Mutating a nanobody against an actinomycete protein phosphatase

The target is a protein phosphatase from the Actinomycetota, and the sequence used here may be one domain of a larger protein.

Target sequence: MARSDPNAWTPGELRLTWVAGERLAVSNLPPRRSLTWLAGQGVTHVVNCRAMVQTWVTRDLVAERAVFGRSRVAHAPMWDLGRPQSPRLWRSAVRFAVLALDDPDAAVLVHCQQGRRRSILVTYAVLRMRGHSAEAASRLIADSRAEAQLVPAYLTSVERWLARTVTS

The binder is a nanobody, a single antibody domain with three variable loops, CDR1 to CDR3, on a conserved framework.

Starting nanobody: DVQLVESGGGLVQPGGSLRLSCAASESFSSRINMAWYRQGPGEQRELVAVILGGGNANYADSVKGRFTISRDNAKNMVYLLMSNLRPEDTAVYYCNRGPKDPWGQGTQVTVSS

Predicted complex (target, then binder):
Amino acid sequence: MARSDPNAWTPGELRLTWVAGERLAVSNLPPRRSLTWLAGQGVTHVVNCRAMVQTWVTRDLVAERAVFGRSRVAHAPMWDLGRPQSPRLWRSAVRFAVLALDDPDAAVLVHCQQGRRRSILVTYAVLRMRGHSAEAASRLIADSRAEAQLVPAYLTSVERWLARTVTS
Amino acid sequence: DVQLVESGGGLVQPGGSLRLSCAASESFSSRINMAWYRQGPGEQRELVAVILGGGNANYADSVKGRFTISRDNAKNMVYLLMSNLRPEDTAVYYCNRGPKDPWGQGTQVTVSS
Repeated sequence: MARSDPNAWTPGELRLTWVAGERLAVSNLPPRRSLTWLAGQGVTHVVNCRAMVQTWVTRDLVAERAVFGRSRVAHAPMWDLGRPQSPRLWRSAVRFAVLALDDPDAAVLVHCQQGRRRSILVTYAVLRMRGHSAEAASRLIADSRAEAQLVPAYLTSVERWLARTVTS
Repeated sequence: DVQLVESGGGLVQPGGSLRLSCAASESFSSRINMAWYRQGPGEQRELVAVILGGGNANYADSVKGRFTISRDNAKNMVYLLMSNLRPEDTAVYYCNRGPKDPWGQGTQVTVSS
């Protein structure tokens, strides 16, 4: 398996995309049985972007913690309403991912339900914190994952947070 | 650039045991996930087990309870202890650190009476 092996989970069950050059991946909600496979693909840390109630009902966060360990899973609980997202909901998960990526052996998976919007907020923020311009981060995401949506309200939420955080 | 060399395969009767070894040609970080895969005759390569850098081990459903993955970071070794082997476990077994690494030659396990 010299290249990724998408055959087990793609296109129907797991839609995994690696952001080129970044050890950062985006997916829909991983099927429970795919979590072990993801670890075998080199994923070491997970950011779950689904709302609290959603994770409670489906127990995906619990399953992720069981496979990867509690210290390797962060939660950015967001509803997907297309509205501004308070940094309180996601900023610690972004920092978690950025810190993890300082280790060259680490790879971070960011997911929500569809891997199209909420996880893109976090992915975008991570790329921005790792030095990409807004334009470069947006381009990397769009080029890597065709189904990604760069929701303006979400990106604006990130940019406002960055303006306060980086300059302080 | 790191080469992984699998060994320990062989012919064994059903119900038997084997321990596979995976040696790295160079040191690797104790923080890296390490995995065993297998490919049976005419089948696609499938994940068998993974051990994360922190020591968590996870298994495919087909081998859970029968196989144990472990690592010895001082020796840069990963092991797969296979117990209660069945004919369907017959495959070439490979170890791998992730999708960017080339596959080694593997080690053949044959379970036959």

Residues are numbered sequentially along each chain, without an antibody numbering scheme. Every structure and outcome below is a computer prediction, untested by experiment.

The site on the target includes a helix running through Thr36, Ala39, Gly40 and Gln41, the loop after it, and a second helical stretch carrying Val67 and Phe68. To one side lie the acidic loop residues Asp103 and Asp105, with Arg72 nearby. In the starting model, the nanobody's CDR1 faces these charges and reaches the end of the first helix, while CDR2 lies across both helices. Framework residues Tyr37 and Leu47 also meet the first helix, as does Pro99 of CDR3. Each design is made from the best design so far and compared with it.

Design 1. The pair p.Ile32Leu + p.Asn33Ala ranks lower than the starting nanobody. Both positions are in CDR1, where Ile32 packs against the target's Asp105 and Asn33 hydrogen-bonds to the backbone of the target's Ala39 and Val43. Leucine keeps the hydrophobic character but moves the branch point, while alanine removes the amide that bonds to the target. The variant has no reliably modelled binding position, so its contacts cannot be read, and this design alone cannot separate the two mutations.

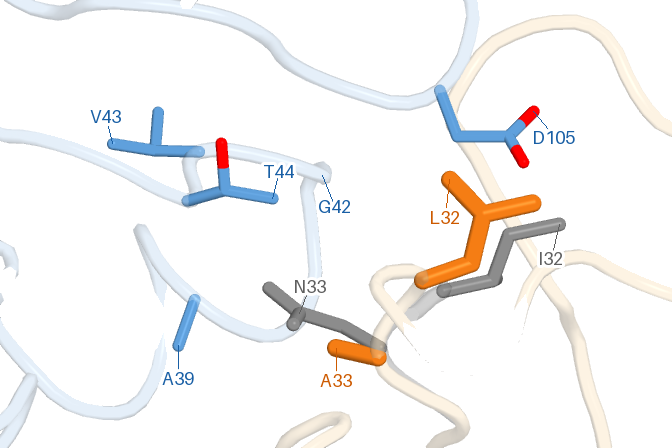
Superimposed views of p.Ile32Leu + p.Asn33Ala near target Ala39, Val43 and Asp105, with old side chains in gray, new ones in orange and target residues in blue. Throughout, dashed lines are the polar contacts of just the one model drawn; a bond that most other predictions lack is treated as absent in the text.

Design 2. With p.Asn58Tyr + p.Arg97Val, predicted binding is reduced. Asn58 in CDR2 rests against the target's Thr36 and Val67 and hydrogen-bonds to the Val67 backbone, whereas Arg97 in CDR3 only grazes the target's Gly42. A tyrosine ring may be too bulky for the first position, and valine removes a positive charge from the second. Either could matter, and the modelled complex is too uncertain to say which.

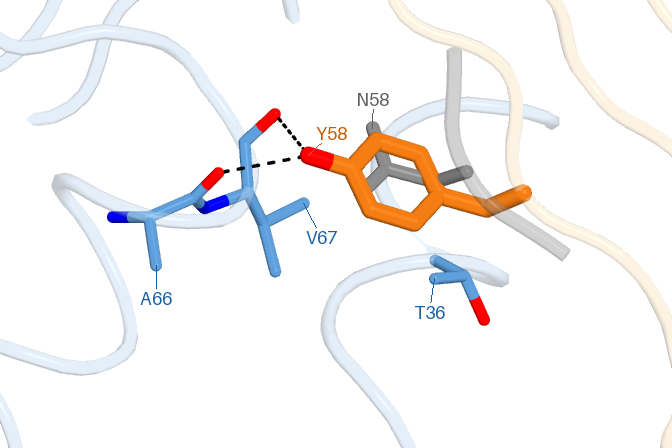
The p.Asn58Tyr mutation beside target Thr36, Ala66 and Val67.

Design 3. The combination p.Asn33Met + p.Pro99Gly is predicted to be damaging. Methionine cannot reproduce the hydrogen bonds from Asn33 to the target's backbone. In CDR3, glycine removes the proline ring that lies against the target's Gln41, and it generally makes a loop more flexible. Both are plausible costs, though no dependable docking emerges to distinguish them.

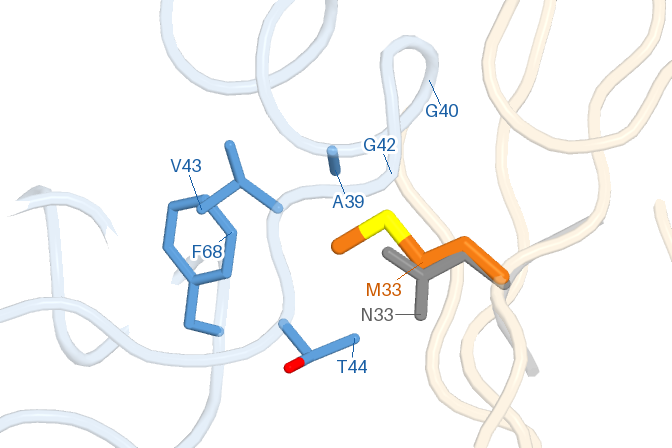
An overlay showing p.Asn33Met among target Ala39, Gly42, Val43 and Thr44.

Design 4. Introducing p.Ser29Asn + p.Leu52Arg is predicted to diminish binding. Ser29 in CDR1 hydrogen-bonds to the target's Asp105, and Leu52 in CDR2 sits on the target's Ala39 and Phe68. Asparagine can still form hydrogen bonds, but with a different reach, and arginine brings a charge to a nonpolar patch that offers it little compensation. The variant cannot be placed with confidence, so these explanations remain inferences.

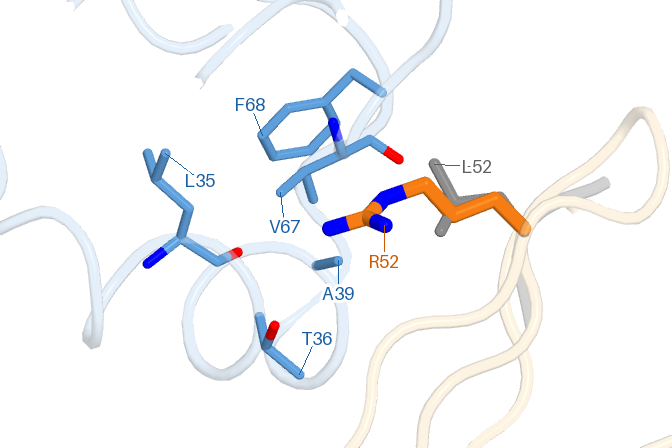
An overlay showing p.Leu52Arg near target Ala39, Val67 and Phe68.

Design 5. The single mutation p.Arg31Glu is predicted to be tolerated, ranking about level with the start. Arg31 in CDR1 packs on the target's Asp103 and forms a salt bridge with it, but also lies close to the positive charge of the target's Arg72. Glutamate reverses the arrangement: it pairs with Arg72 and, while still packing on Asp103, now shares that residue's charge. Attraction seems to come with repulsion whichever sign is chosen. The starting nanobody remains the best design so far.

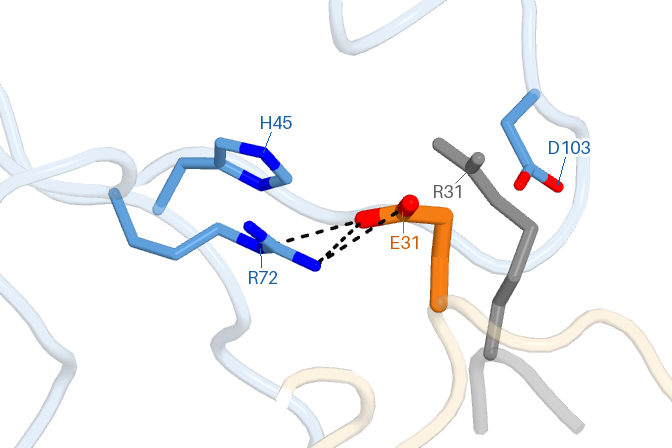
The p.Arg31Glu mutation with target His45, Arg72 and Asp103.

Design 6. A nanobody carrying p.Val50Lys + p.Asp101Phe ranks lower, and its placement on the target is uncertain. Val50 in CDR2 fits against the target's Ala39 and Gly40, whose small size leaves the helix surface open to close packing. A long, charged lysine seems a poor match there. Asp101 in CDR3 has no consistent contact with the target, but phenylalanine could alter the loop itself, so lysine cannot be singled out.

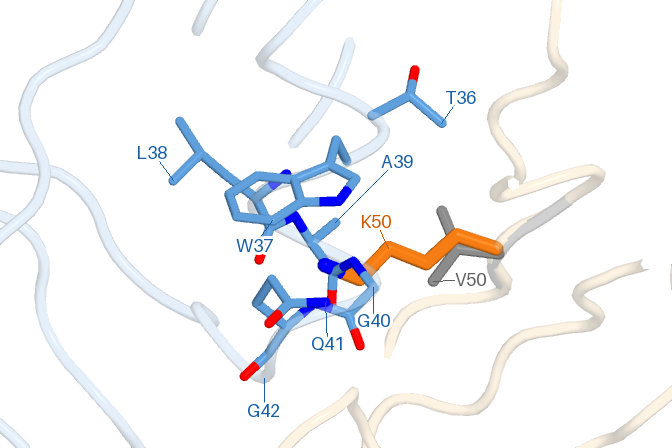
An overlay showing p.Val50Lys by target Thr36, Ala39 and Gly40.

Design 7. Predicted binding is reduced by p.Asn56Tyr + p.Asn58Phe. Both of these CDR2 asparagines hydrogen-bond to the backbone of the target's Val67, and Asn58 also packs on Thr36 and Val67. The mutations replace compact amides with large aromatic rings. Lost hydrogen bonding, crowding or both could explain why no convincing complex is modelled.

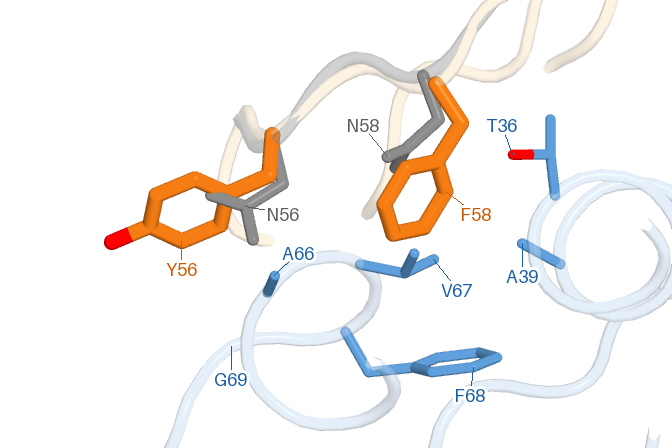
An overlay showing p.Asn56Tyr + p.Asn58Phe near target Thr36, Ala66, Val67 and Phe68.

Design 8. On its own, p.Asn33Ala is predicted to be damaging. Losing the amide that bonds to the backbone of the target's Ala39 and Val43 is enough to leave the nanobody without a well-defined position. Backbone groups at the end of a helix often need hydrogen-bond partners, and Asn33 appears to supply one. This mutation could account for the result of design 1, which therefore says little about leucine at position 32.

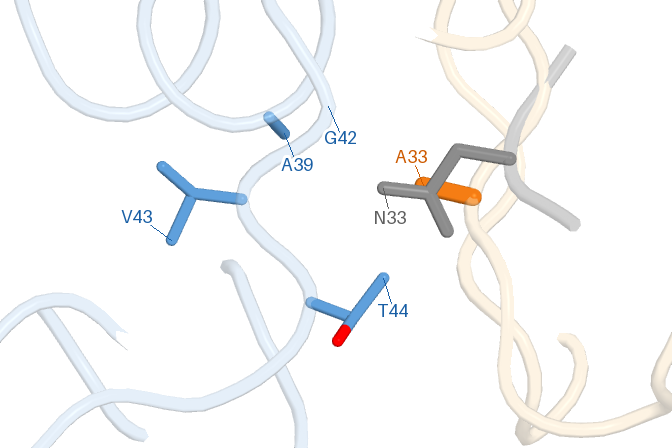
The p.Asn33Ala mutation facing target Ala39, Gly42, Val43 and Thr44.

Design 9. The pair p.Ser29Asn + p.Asn56Ser ranks below the best design so far. It lengthens the side chain that bonds to the target's Asp105 and shortens the one that bonds to the backbone of the target's Val67. Both stay polar, but hydrogen bonds depend on distance and direction as well as chemistry. The predicted arrangement is unreliable, and neither mutation is isolated.

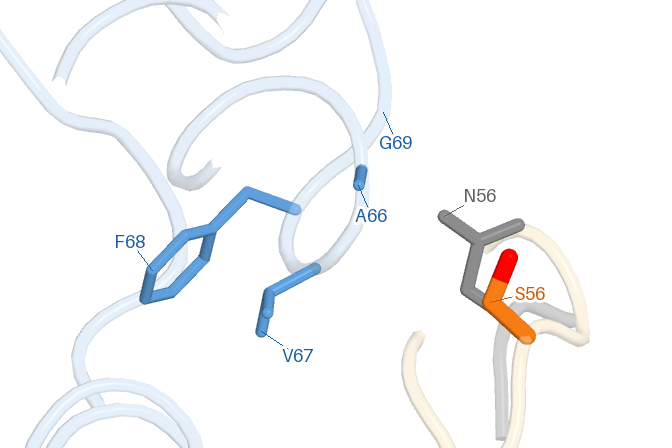
The p.Asn56Ser mutation alongside target Ala66, Val67 and Phe68.

Design 10. Alone, p.Leu52Phe is predicted to diminish binding. Leucine packs on the target's Ala39 and Phe68, and an aromatic ring might seem a natural partner for that surface. Yet the variant finds no credible fit. The larger, flatter side chain probably has the wrong shape, suggesting that hydrophobicity is not sufficient here. The starting nanobody is still the one carried forward.

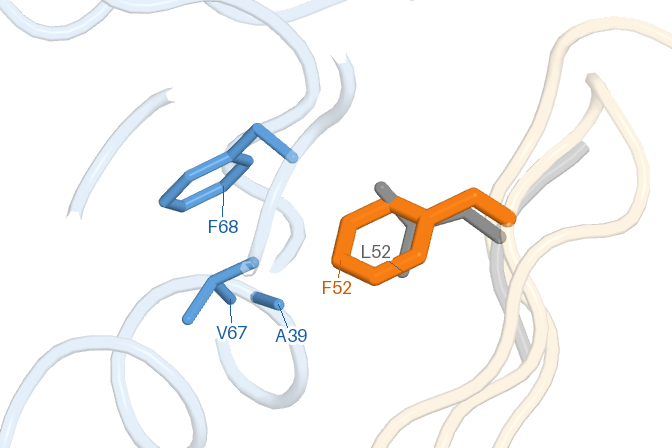
The p.Leu52Phe mutation next to target Ala39, Val67 and Phe68.

Design 11. With p.Arg31Val, predicted binding is greatly improved. Valine gives up the salt bridge to the target's Asp103 and also ends the repulsion from Arg72. It packs on the target's Thr44, Asp103 and Ala106, while in CDR2 the nanobody's Asn56 gains a hydrogen bond to the backbone of the target's Ala66. Since arginine and glutamate rank alike, the likely lesson is that compact, neutral packing suits this mixed-charge spot better than either charge does. This becomes the best design so far.

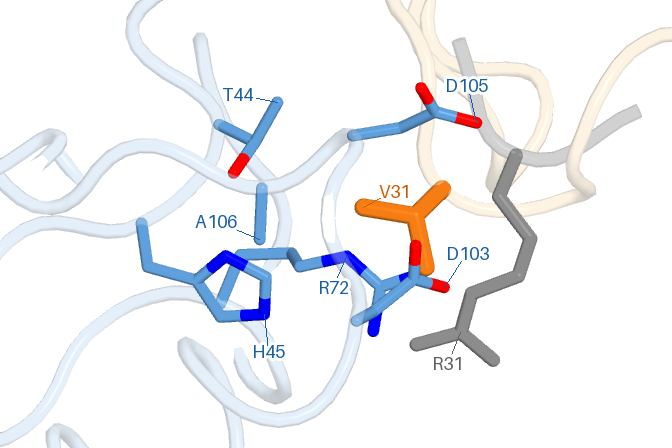
The p.Arg31Val mutation among target Thr44, Arg72, Asp103 and Ala106.

Design 12. Added to the Val31 design, p.Asn33Tyr + p.Val50Lys ranks far lower. Tyrosine replaces the amide that bonds to the target's Ala39 and Val43 backbone, and lysine replaces the valine resting on Ala39. Bulk and charge thus arrive together at the same end of the helix, and no trustworthy complex results. The outcome agrees with the earlier sensitivity of position 33, although lysine may contribute.

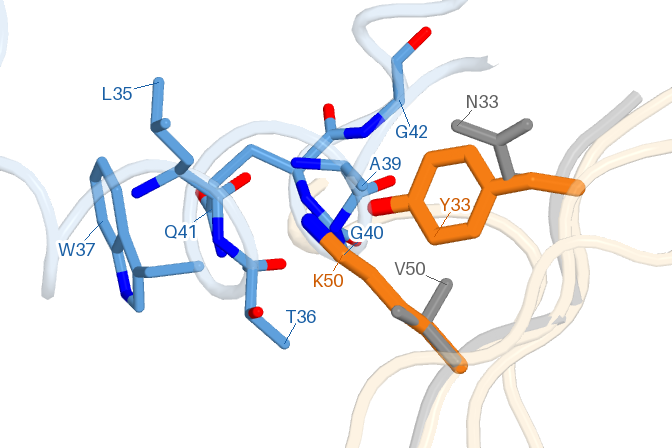
An overlay showing p.Asn33Tyr + p.Val50Lys near target Ala39, Gly40 and Gly42.

Design 13. The combination p.Ser30Thr + p.Asn58Asp is predicted to be severely damaging. Ser30 in CDR1 makes only glancing contact with the target's Arg72, and threonine adds a methyl group. Aspartate resembles Asn58 in shape, but it cannot donate a hydrogen bond and would put a negative charge against the target's Thr36 and Val67. That is a plausible cause, but the variant is not docked reliably and an effect of threonine cannot be excluded.

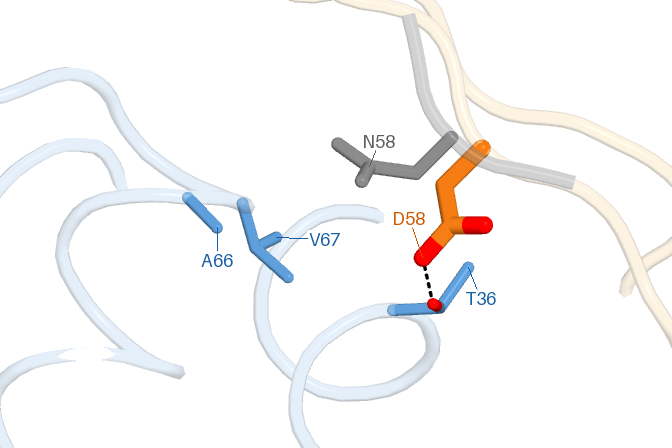
The p.Asn58Asp mutation close to target Thr36, Ala66 and Val67.

Design 14. Predicted binding is sharply reduced by p.Asn33Ala + p.Leu52Tyr. Alanine again removes the hydrogen bonds to the target's Ala39 and Val43, and tyrosine puts a ring where leucine meets the target's Phe68. The complex is left unresolved. Given designs 8 and 10, either mutation might be enough, and Val31 does not make up for the pair.

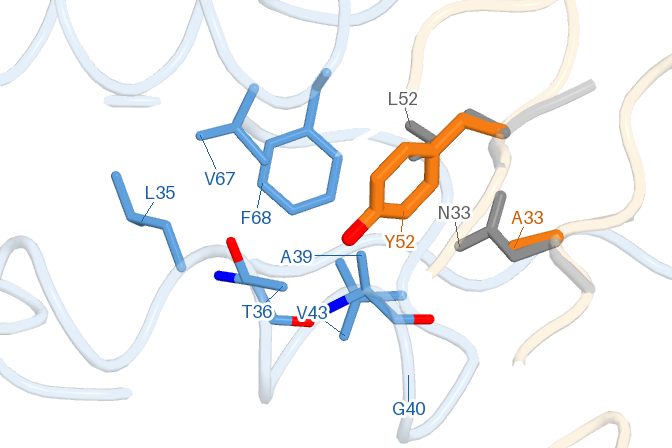
An overlay showing p.Asn33Ala + p.Leu52Tyr around target Ala39, Val43 and Phe68.

Design 15. The single mutation p.Asn56Thr ranks lower than the best design so far. Here the nanobody still docks, so the change can be seen directly: asparagine hydrogen-bonds to the backbone of the target's Ala66 and Val67, whereas threonine only brushes them. Its hydroxyl sits closer to the main chain and probably cannot reach as the amide does. The same reasoning could apply to serine in design 9.

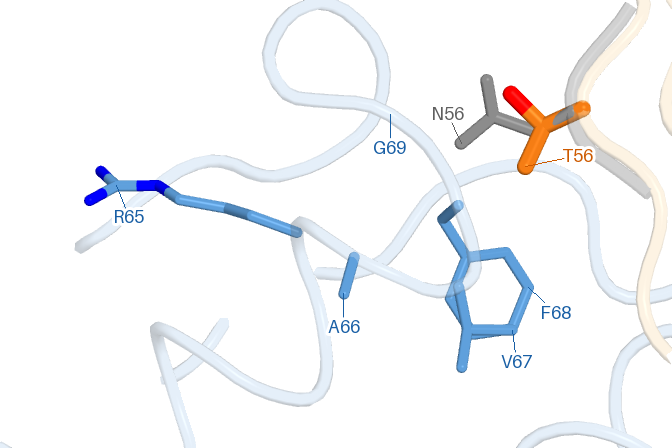
The p.Asn56Thr mutation opposite target Ala66, Val67 and Phe68.

Design 16. Together, p.Leu52Tyr + p.Asn58Arg are predicted to diminish binding greatly. Both enlarge CDR2 side chains, at the contact with the target's Phe68 and at the contact with its Thr36 and Val67, and arginine adds a charge. Crowding against the helices is a reasonable inference, although the model settles on no clear arrangement. The Val31 design stays in place.

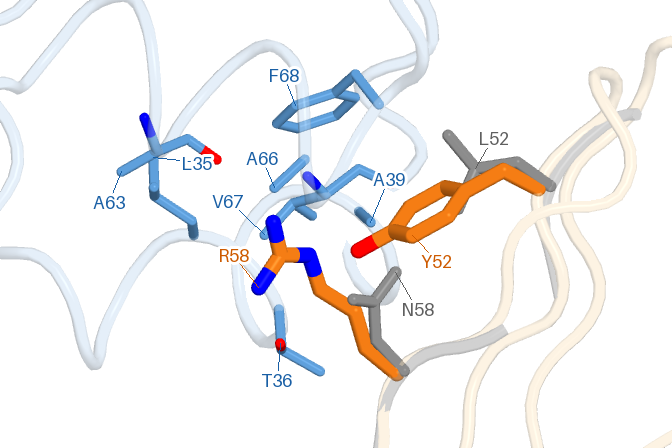
An overlay showing p.Leu52Tyr + p.Asn58Arg near target Thr36, Val67 and Phe68.

Design 17. The pair p.Ile32Ala + p.Pro99Leu is predicted to be advantageous. Ala32 still packs on the target's Asp105, despite its smaller size. Where Pro99 only lay against the target's Gln41, Leu99 packs on Trp18, Gly42 and Ala107 and forms a backbone-to-backbone hydrogen bond with Gln41. Leucine offers both a longer nonpolar side chain and the backbone NH that proline lacks. Elsewhere, the nanobody's Arg97 gains a salt bridge to Asp105, Asn33 packs on the target's Thr44, and Ser29 switches to bonding with Asp105 through a backbone group. The new contacts point to Leu99, but the gain belongs to the pair, and both mutations are carried forward.

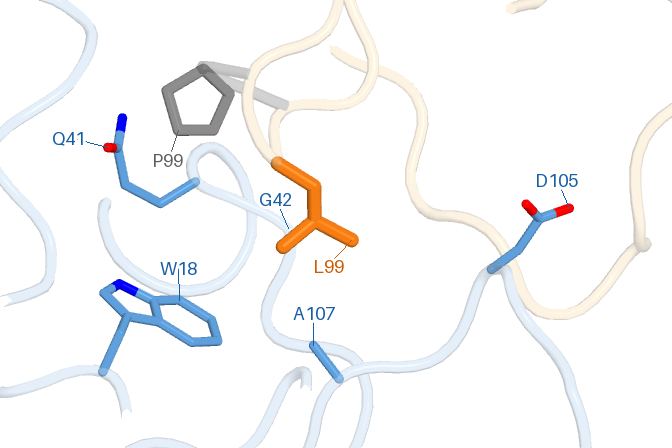
An overlay showing p.Pro99Leu with target Trp18, Gln41, Gly42 and Ala107.

Design 18. Adding p.Asn58Leu + p.Asp101Arg is predicted to boost binding. Leu58 keeps the packing on the target's Thr36 but loses both the packing and the hydrogen bond at Val67, so that bond is evidently dispensable in this combination. Arg101 forms a salt bridge with the target's Asp105, where aspartate had no lasting contact, and a positive charge should suit this acidic loop. The nanobody's Leu99 also reaches the target's Arg23, while Asn33 no longer packs on Thr44. The salt bridge may drive the gain, but neither mutation is tested alone. Both are kept.

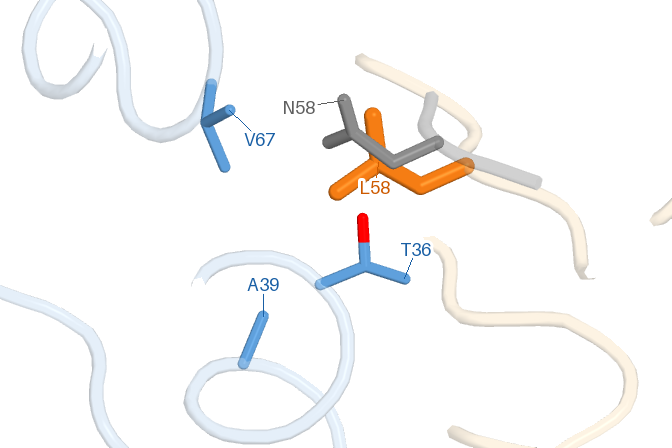
The p.Asn58Leu mutation by target Thr36, Ala39 and Val67.

Design 18 is the best overall, carrying p.Arg31Val + p.Ile32Ala + p.Asn58Leu + p.Pro99Leu + p.Asp101Arg. It ranks far higher than the starting nanobody, and its interface is predicted with confidence, although framework Asp61 lies near the like charge of the target's Asp5.

Final nanobody: DVQLVESGGGLVQPGGSLRLSCAASESFSSVANMAWYRQGPGEQRELVAVILGGGNALYADSVKGRFTISRDNAKNMVYLLMSNLRPEDTAVYYCNRGLKRPWGQGTQVTVSS

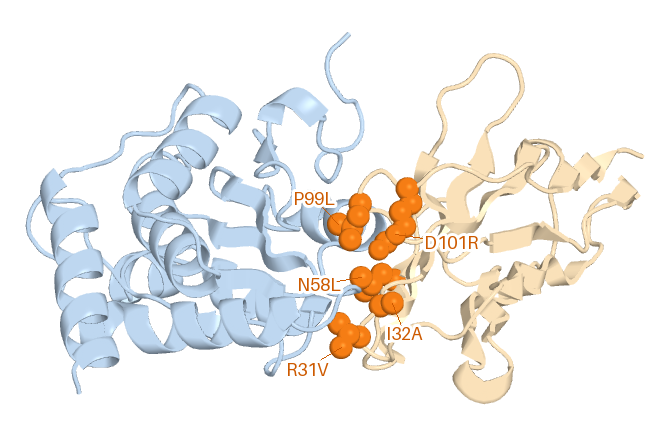
The whole final complex, with the target in pale blue, the nanobody in pale orange and the side chains that differ from the start as orange spheres.

Against this target, the predictions favor a binder that hydrogen-bonds to exposed backbone and packs closely with modest side chains. The best-supported choices, each backed by a single mutation, are asparagine at 33 for the target's Ala39 and Val43, asparagine at 56 for Ala66 and Val67, leucine at 52 for Phe68, and a small neutral residue such as valine at 31 for Thr44, Asp103 and Ala106. Val50 and the untested framework residues Tyr37 and Leu47 hold the first helix in the final model.

With evidence only from paired mutations, the predictions also favor leucine at 99, reaching toward the target's Trp18 and Ala107, and leucine at 58 on Thr36. Around the target's Asp105 they favor Ser29 and a small residue at 32, with arginines at 97 and 101 supplying positive charge. They argue against a charge of either sign at 31, removing the amide at 33 or 56, and an aromatic ring at 52. More tentatively, they discourage charges at 50 and 52, and aromatic or charged side chains at 58.